# Tuning a nanobody against peptide deformylase

Peptide deformylase is the bacterial enzyme that removes the formyl group from newly made proteins. The site considered here combines loops, a charged stretch of strand and helical surfaces bearing nonpolar side chains.

Target sequence: MRRPILRYGDPVLHQKAAPVESITPAIDTLIADMRETLRAAAGVGLAAPQVGESVRLCLIDLSAGSRADQLLVLINPEILERDGLQLKEEGCLSLPGIEATVPRPLRMVVRAMDADGDVREIRAEGLLARALQHEIDHLDGVLFLDRLRPVYRWAIIRRIKRLRRAGKW

Starting nanobody: EVQLVESGGGLVQPGGSLRLSCAASGFTFSKFYMSWVRQAPGKGLEWIGRINDLGSTKYNPSLQSLVTISRDNSKNTLYLQMNSLRAEDTATYYCARNIGFTEDLNYWGQGTTVTVSS

Computed backbone of the complex, before any changes:
């Protein structure tokens, strides 16, 4: 079942999510719902807080649903290493119509449990590293606008406030 | 299967205008950022611009006065309007689908060739 994607300002997006203790039927259902939600939205990543669930679970699919074998399920992800720098534009399903250049690590190593309960290390570079940091930030209540210099962050917040006043947020 | 098919290329005189089309199929077109890229003979790829899912555009600064990108989501079609064409605009023009909300591109059309000559 598709789930509503929450937008900047919803408290659950700004909170640290709780660890997943075990892969219950409820977690299996959440993974399936998030997969469907991500595929319908044409995004490359989705974190559980974005669908109102404050748990440490996220999905990454760099094919944006075009290839069935590209989905990564990340439960309780932990960043082990970060290295290098990249400067590229990114957007977010919780910040529709907003893009910004965001500094991110060029390379990352992440440890996470997959949907089968197996712990894996993911060595990532470039776009995958950006996606990993982006989704893990969501689990810590951090959105990409929180990584911007204050003048750019303030401009985005003002734009969101105007849209909300107009009933468009 | 994702498919992008460009059309509308051909021979045009200097100073002329041309509109290219890109027919998209195999995905929900209205949800994706889309891009135009060109390649002049013997040259590398040159990014022209992109249009997001809400219709907002971003252009290569060196081309932004010459081009307009638009989309018609009801027809699953991306457009590139080019004006005041010069010989240096001779190239193969490609449409491409962006990876999520990023600048990176993962699906490309076969291209359509534009030749600007008298």
């Amino acid at each position: 079942m598709r789930r509503p994607i929450l937008r900047y300002g919803d408290p659950v997006l700004h909170q640290k999510a709780a660890p997943v203790e075990s892969i219950t039927p409820a977690i299996d259902t959440l993974i399936a719902d998030m997969r469907e939600t991500l595929r319908a939205a044409a995004g490359v990543g989705l974190a559980a807080p974005q669908v109102g669930e404050s748990v440490r679970l996220c999905l990454i699919d760099l094919s944006a649903g075009s290839r069935a074998d590209q989905l990564l399920v990340l439960i309780n992800p932990e960043i082990l290493e970060r290295d290098g720098l990249q400067l590229k534009e990114e957007g977010c399903l919780s910040l529709p119509g907003i893009e910004a250049t965001v500094p991110r690590p060029l390379r990352m190593v992440v440890r996470a449990m997959d949907a089968d309960g197996d712990v894996r290390e993911i060595r990532a570079e470039g776009l995958l590293a950006r996606a990993l940091q982006h989704e893990i930030d969501h689990l810590d209540g951090v959105l990409f606008l929180d990584r911007l210099r204050p003048v750019y962050r303030w401009a985005i917040i003002r734009r969101i406030k105007r849209l909300r006043r107009a009933g468009k947020w | 299967e994702v498919q992008l098919v460009e059309s509308g290329g051909g021979l045009v005189q200097p100073g002329g205008s041309l509109r290219l089309s890109c027919a998209a199929s195999g995905f929900t077109f209205s949800k994706f950022y889309m891009s135009w890229v060109r390649q002049a003979p013997g040259k590398g790829l040159e990014w022209i611009g992109r249009i997001n899912d809400l219709g907002s555009t971003k252009y290569n600064p060196s081309l932004q006065s010459l081009v307009t990108i638009s989309r018609d989501n009801s027809k699953n079609t991306l457009y590139l309007q080019m004006n005041s064409l010069r010989a240096e605009d001779t190239a193969t023009y490609y449409c491409a689908r962006n990876i999520g909300f990023t600048e990176d591109l993962n699906y490309w059309g076969q291209g359509t060739t534009v030749t600007v000559s008298s």

Every verdict on binding here, like every structure, comes from computation rather than measurement. Residues are numbered sequentially along each chain, not by an antibody scheme.

Each mutant is built on the template, the best design so far, and its substitutions carry forward only if it ranks better.

## What does F101V do?

F101V is predicted to be strongly deleterious. In the nanobody's CDR3 loop, F101 rests against the target's G91, C92 and L93. With valine, no reliable binding mode emerges, perhaps because its short, branched side chain cannot cover that surface.

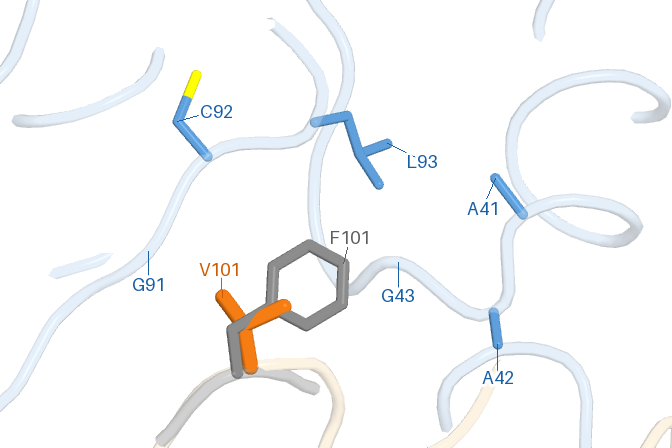
F101V near target G91, C92 and L93, with the old side chain gray, the new one orange and target residues blue. These views use one predicted model apiece and draw its polar contacts as dashes; the text counts only contacts that most of the models share.

## How does F101L/Y107E fare?

F101L/Y107E ranks worse. It replaces both the ring against target G91–L93 and a CDR3 tyrosine touching target S66. The modelled complex is uncertain, and neither substitution can be blamed alone.

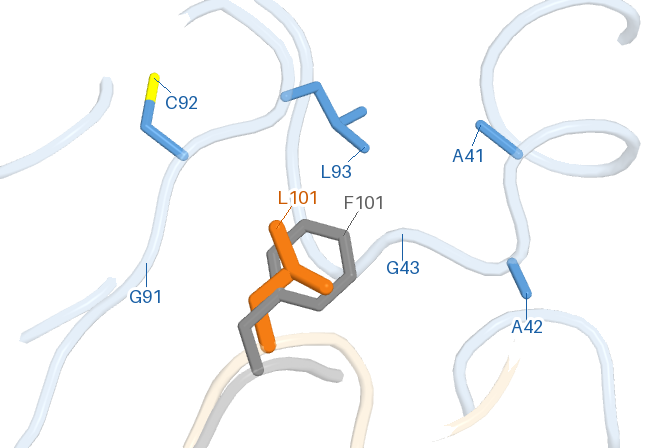
F101L beside target G91, C92 and L93.

## What about D53N/F101M?

D53N/F101M is predicted to improve binding greatly and becomes the template. M101 keeps the packing against target G91–L93 and adds a backbone-to-backbone hydrogen bond with G91. Position 53, in CDR2, makes no lasting contact before or after. Flexible methionine may settle more easily against the target loop, but the pairing leaves the credit unassigned.

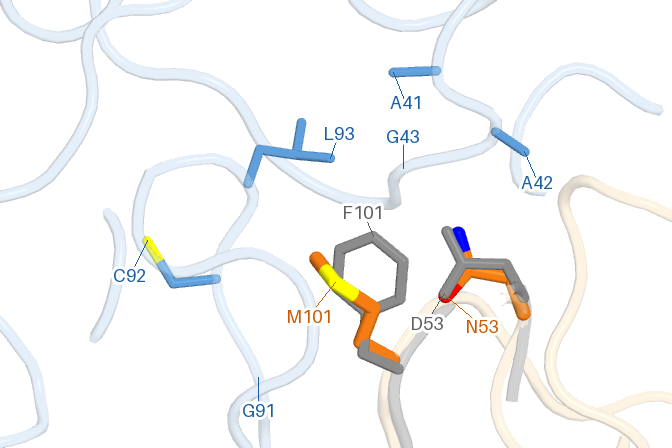
F101M and D53N, with target G91, C92 and L93.

## What happens with G100Y?

G100Y ranks far worse. The CDR3 glycine only grazes target A42, V44 and A64, and the mutant cannot be placed with confidence. Tyrosine may be too bulky, or the loop may need glycine's backbone freedom.

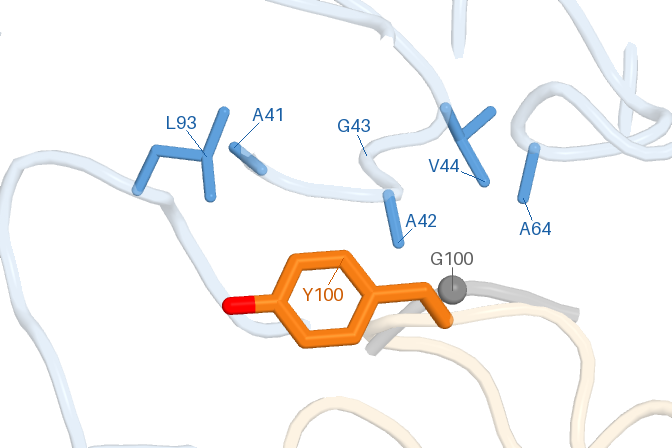
G100Y near target A42, V44 and A64.

## How does M101W compare?

M101W is predicted to impair binding. Tryptophan still hydrogen-bonds to the backbone of target G91, but leaves C92 and L93 for V44, E89, E90 and R130. Nanobody E103 also loses its packing against target K88. The large ring seems to fit only by giving up useful contacts.

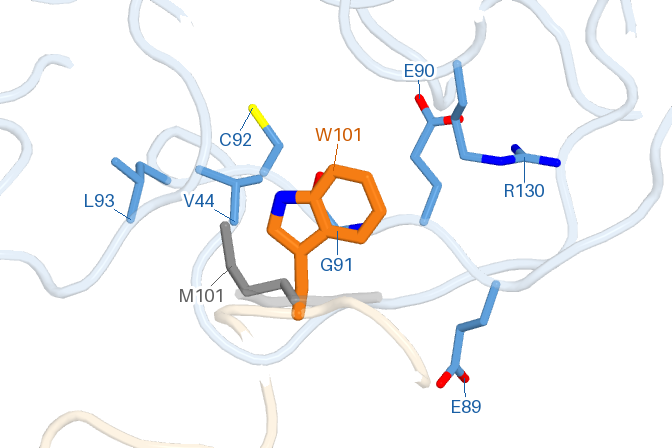
M101W among target V44, E89–L93 and R130.

## What comes of Y33D/M101Y?

Y33D/M101Y is predicted to be highly deleterious, with no dependable pose. In the template, CDR1's Y33 touches and hydrogen-bonds to target E99, while M101 lies along target G91–L93. Aspartate could repel E99 and tyrosine could crowd the loop, but their effects are not separated.

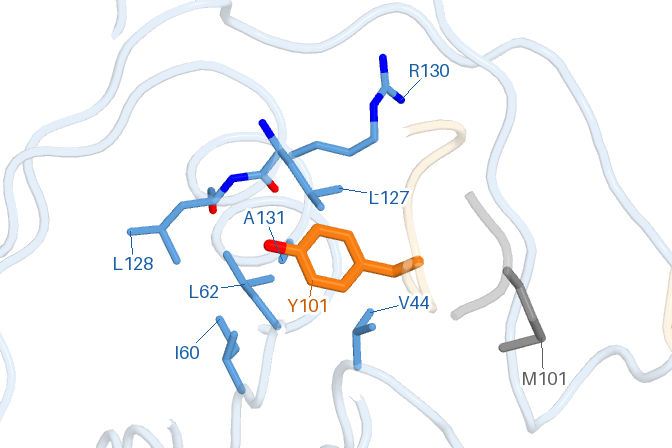
M101Y overlaid on the earlier design's pose, near target V44, L62, L127 and R130.

## Where does F32Y/E103D rank?

F32Y/E103D ranks worse. In CDR1, Y32 keeps its contact with target A42 and gains a hydrogen bond to the backbone of A64, while nanobody K31 gains one to that of target A40. In CDR3, however, D103 loses glutamate's packing on target K88 and E89 and its bond to the E89 backbone, yet stays near E89's negative charge. Those losses may outweigh the gains.

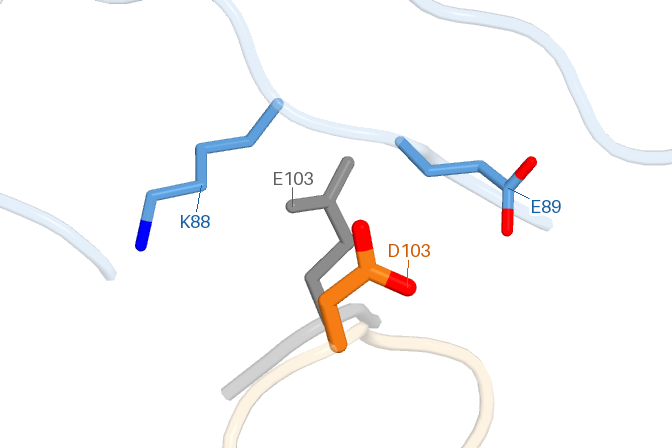
E103D beside target K88 and E89.

## What does E103K do?

E103K is predicted to impair binding severely, leaving the nanobody's placement unresolved. Lysine looks like a natural partner for target E89, but the original glutamate bonds to that residue's backbone and lies against target K88. Reversing the charge plausibly breaks the bond and repels K88.

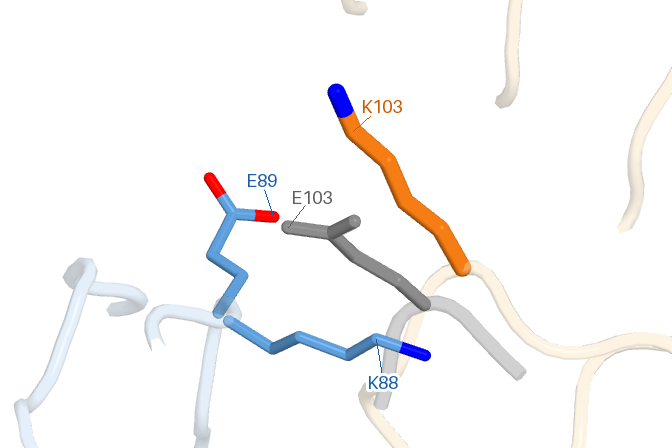
E103K with target K88 and E89.

## How does N106D fare?

N106D is predicted to be beneficial and joins the template. The CDR3 asparagine only brushes target L62 and S63, and aspartate has no persistent partner, so the contacts do not explain the gain.

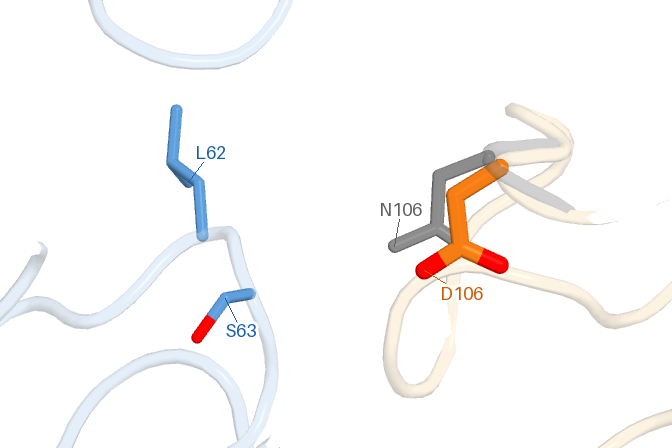
N106D near target L62 and S63.

## What about E103T?

E103T is predicted to be neutral, so glutamate stays. Threonine still touches target E89 but gives up the backbone hydrogen bond and the contact with K88. It also removes a negative charge beside E89, which may offset those losses.

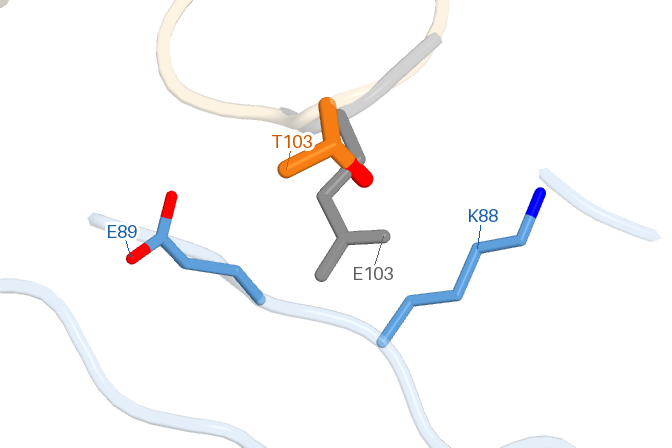
E103T next to target K88 and E89.

## What happens with N52E?

N52E ranks far worse and yields no trustworthy pose. In CDR2, N52 hydrogen-bonds to target E99. Glutamate probably turns that pairing into repulsion between acids.

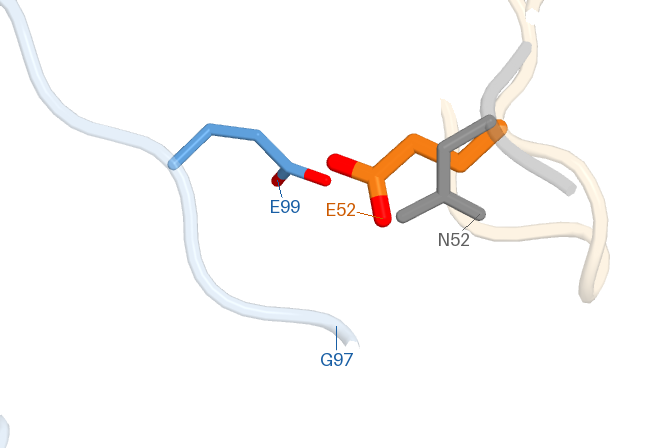
N52E overlaid on the earlier design's pose, near target G97 and E99.

## How does T102Y compare?

T102Y is predicted to improve binding and is carried forward. Threonine at this CDR3 position touches only target L127, whereas tyrosine also reaches V44, E90, R130 and A131. Nanobody I99 regains a contact with target L62, and nanobody E103 no longer holds its charge close to target E89. The ring likely fills space that threonine leaves empty.

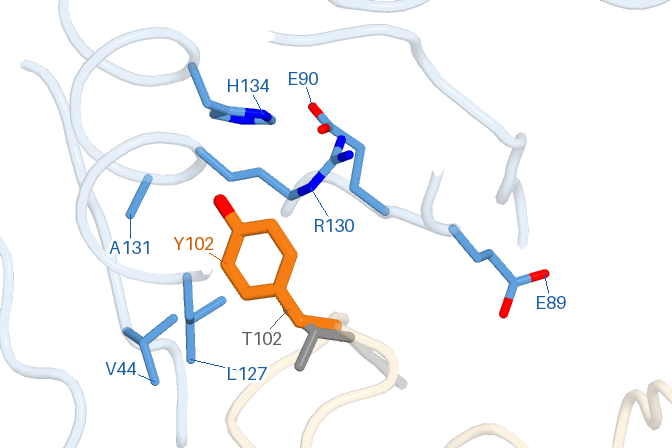
T102Y among target V44, E90, L127, R130 and A131.

## What comes of Y102M/E103K?

Y102M/E103K is predicted to be strongly deleterious, with no convincing complex. It removes the ring lying against the target helix around L127, along with the glutamate against target K88 and E89. E103K alone has a similar effect on an earlier template, so this says little about methionine.

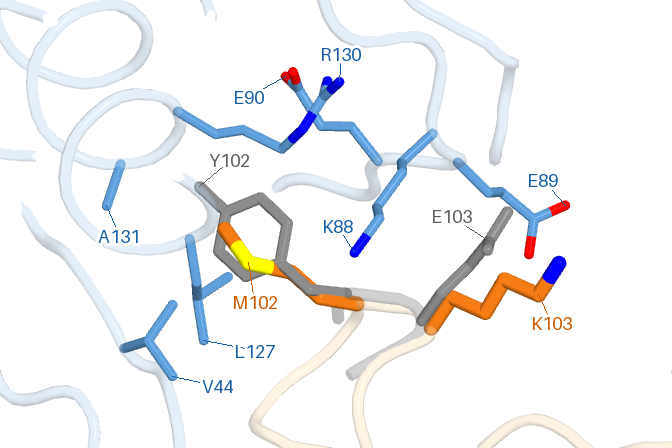
Y102M and E103K near target K88, E89, L127 and R130.

## Where does Y33R rank?

Y33R ranks worse. Arginine keeps the packing against target E99 and replaces tyrosine's hydrogen bond with a salt bridge, while nanobody N52 gains packing there too. Nanobody R50 already pairs with E99, so another positive charge may be worth less than a rigid ring.

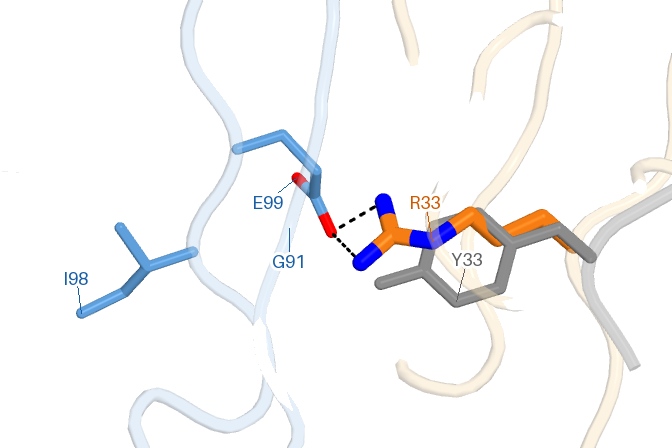
Y33R beside target G91, I98 and E99.

## What does R97L do?

R97L is predicted to impair binding sharply, and the pose becomes uncertain. At the base of CDR3, R97 hydrogen-bonds to target S66. Leucine's shorter, nonpolar side chain cannot do so, which may unfasten this edge of the interface.

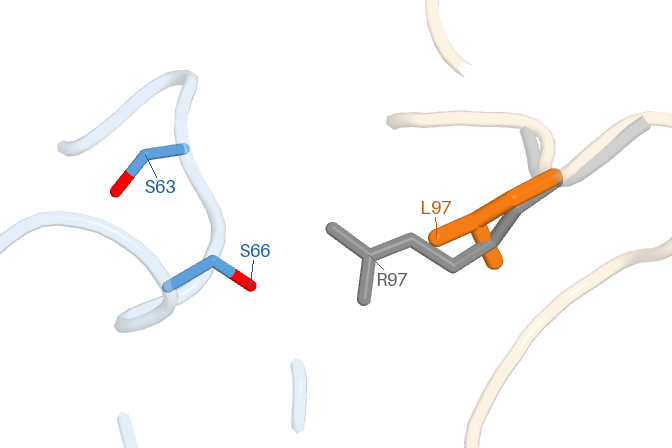
R97L overlaid on the earlier design's pose, near target S63 and S66.

## How does M101F/Y102T fare?

M101F/Y102T, which restores both starting residues, ranks worse. T102 retains only target L127, nanobody I99 loses target L62, and nanobody E103 again sits near the charge of target E89. F101 matches methionine's contacts, including the backbone bond to target G91, so that bond does not require methionine. The lost contacts point toward position 102, consistent with the T102Y result.

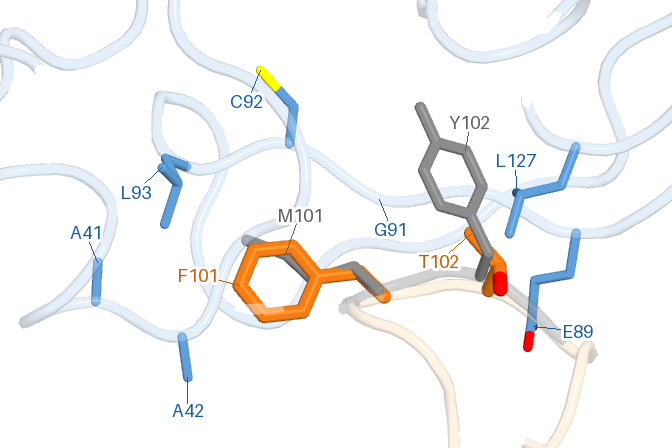
M101F and Y102T with target G91, C92, L93 and L127.

## What happens with K58H?

K58H is predicted to be deleterious. In CDR2, K58 forms a salt bridge with target E89, which histidine hardly reaches. Being shorter and mostly uncharged, histidine is probably a poor stand-in.

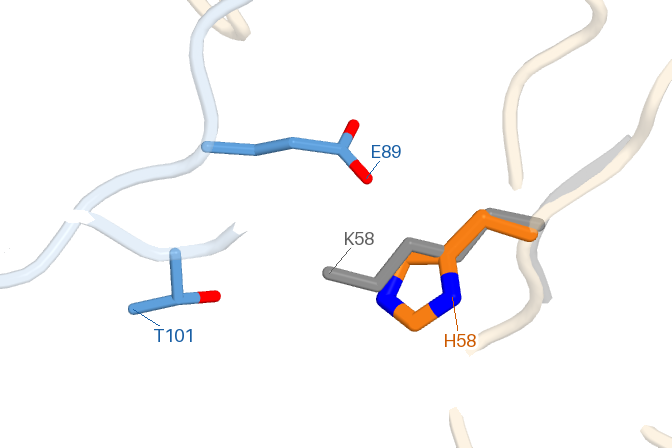
K58H near target E89 and T101.

## The final design: D53N/F101M/T102Y/N106D

The best design overall is the template established by T102Y. It ranks far better than the starting nanobody, and its interface is predicted with confidence.

Final sequence: EVQLVESGGGLVQPGGSLRLSCAASGFTFSKFYMSWVRQAPGKGLEWIGRINNLGSTKYNPSLQSLVTISRDNSKNTLYLQMNSLRAEDTATYYCARNIGMYEDLDYWGQGTTVTVSS

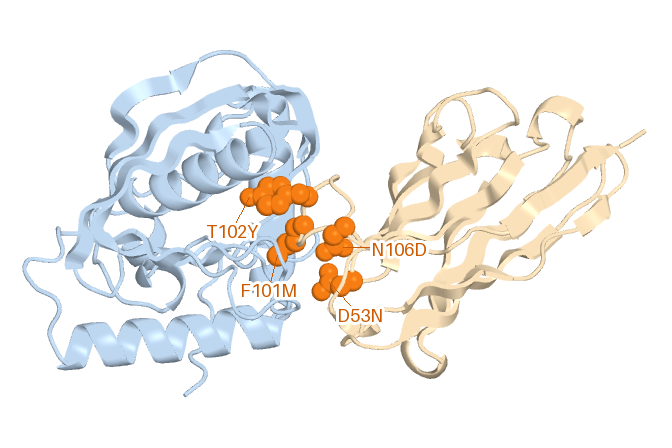
The final complex, with the target pale blue, the nanobody pale orange and side chains that differ from the start as orange spheres.

## What this target wants from a binder

The predictions favor a CDR3 that packs against both the target's G91–L93 loop and its L127–A131 helix. At nanobody position 101, methionine or phenylalanine covers the loop, while valine and tryptophan rank worse. At 102, tyrosine's broad ring is preferred to threonine. Nearby, I99 supplies nonpolar contact with target L62 and L127, and position 100 does far better as glycine than as tyrosine.

Around this core, the models favor polar partners. Nanobody Y33, R50 and N52 engage target E99, nanobody R50 and K58 pair with target E89, and nanobody D104 and R97 meet target K88 and S66 respectively. Position 103 accepts glutamate or threonine, and aspartate is favored at 106 for no evident structural reason.

The predictions argue against an acid facing target E99, lysine at 103, and trading K58 or R97 for shorter, uncharged side chains. They also caution against judging a substitution by a new hydrogen bond or salt bridge alone, since a mutant can gain either and still rank worse.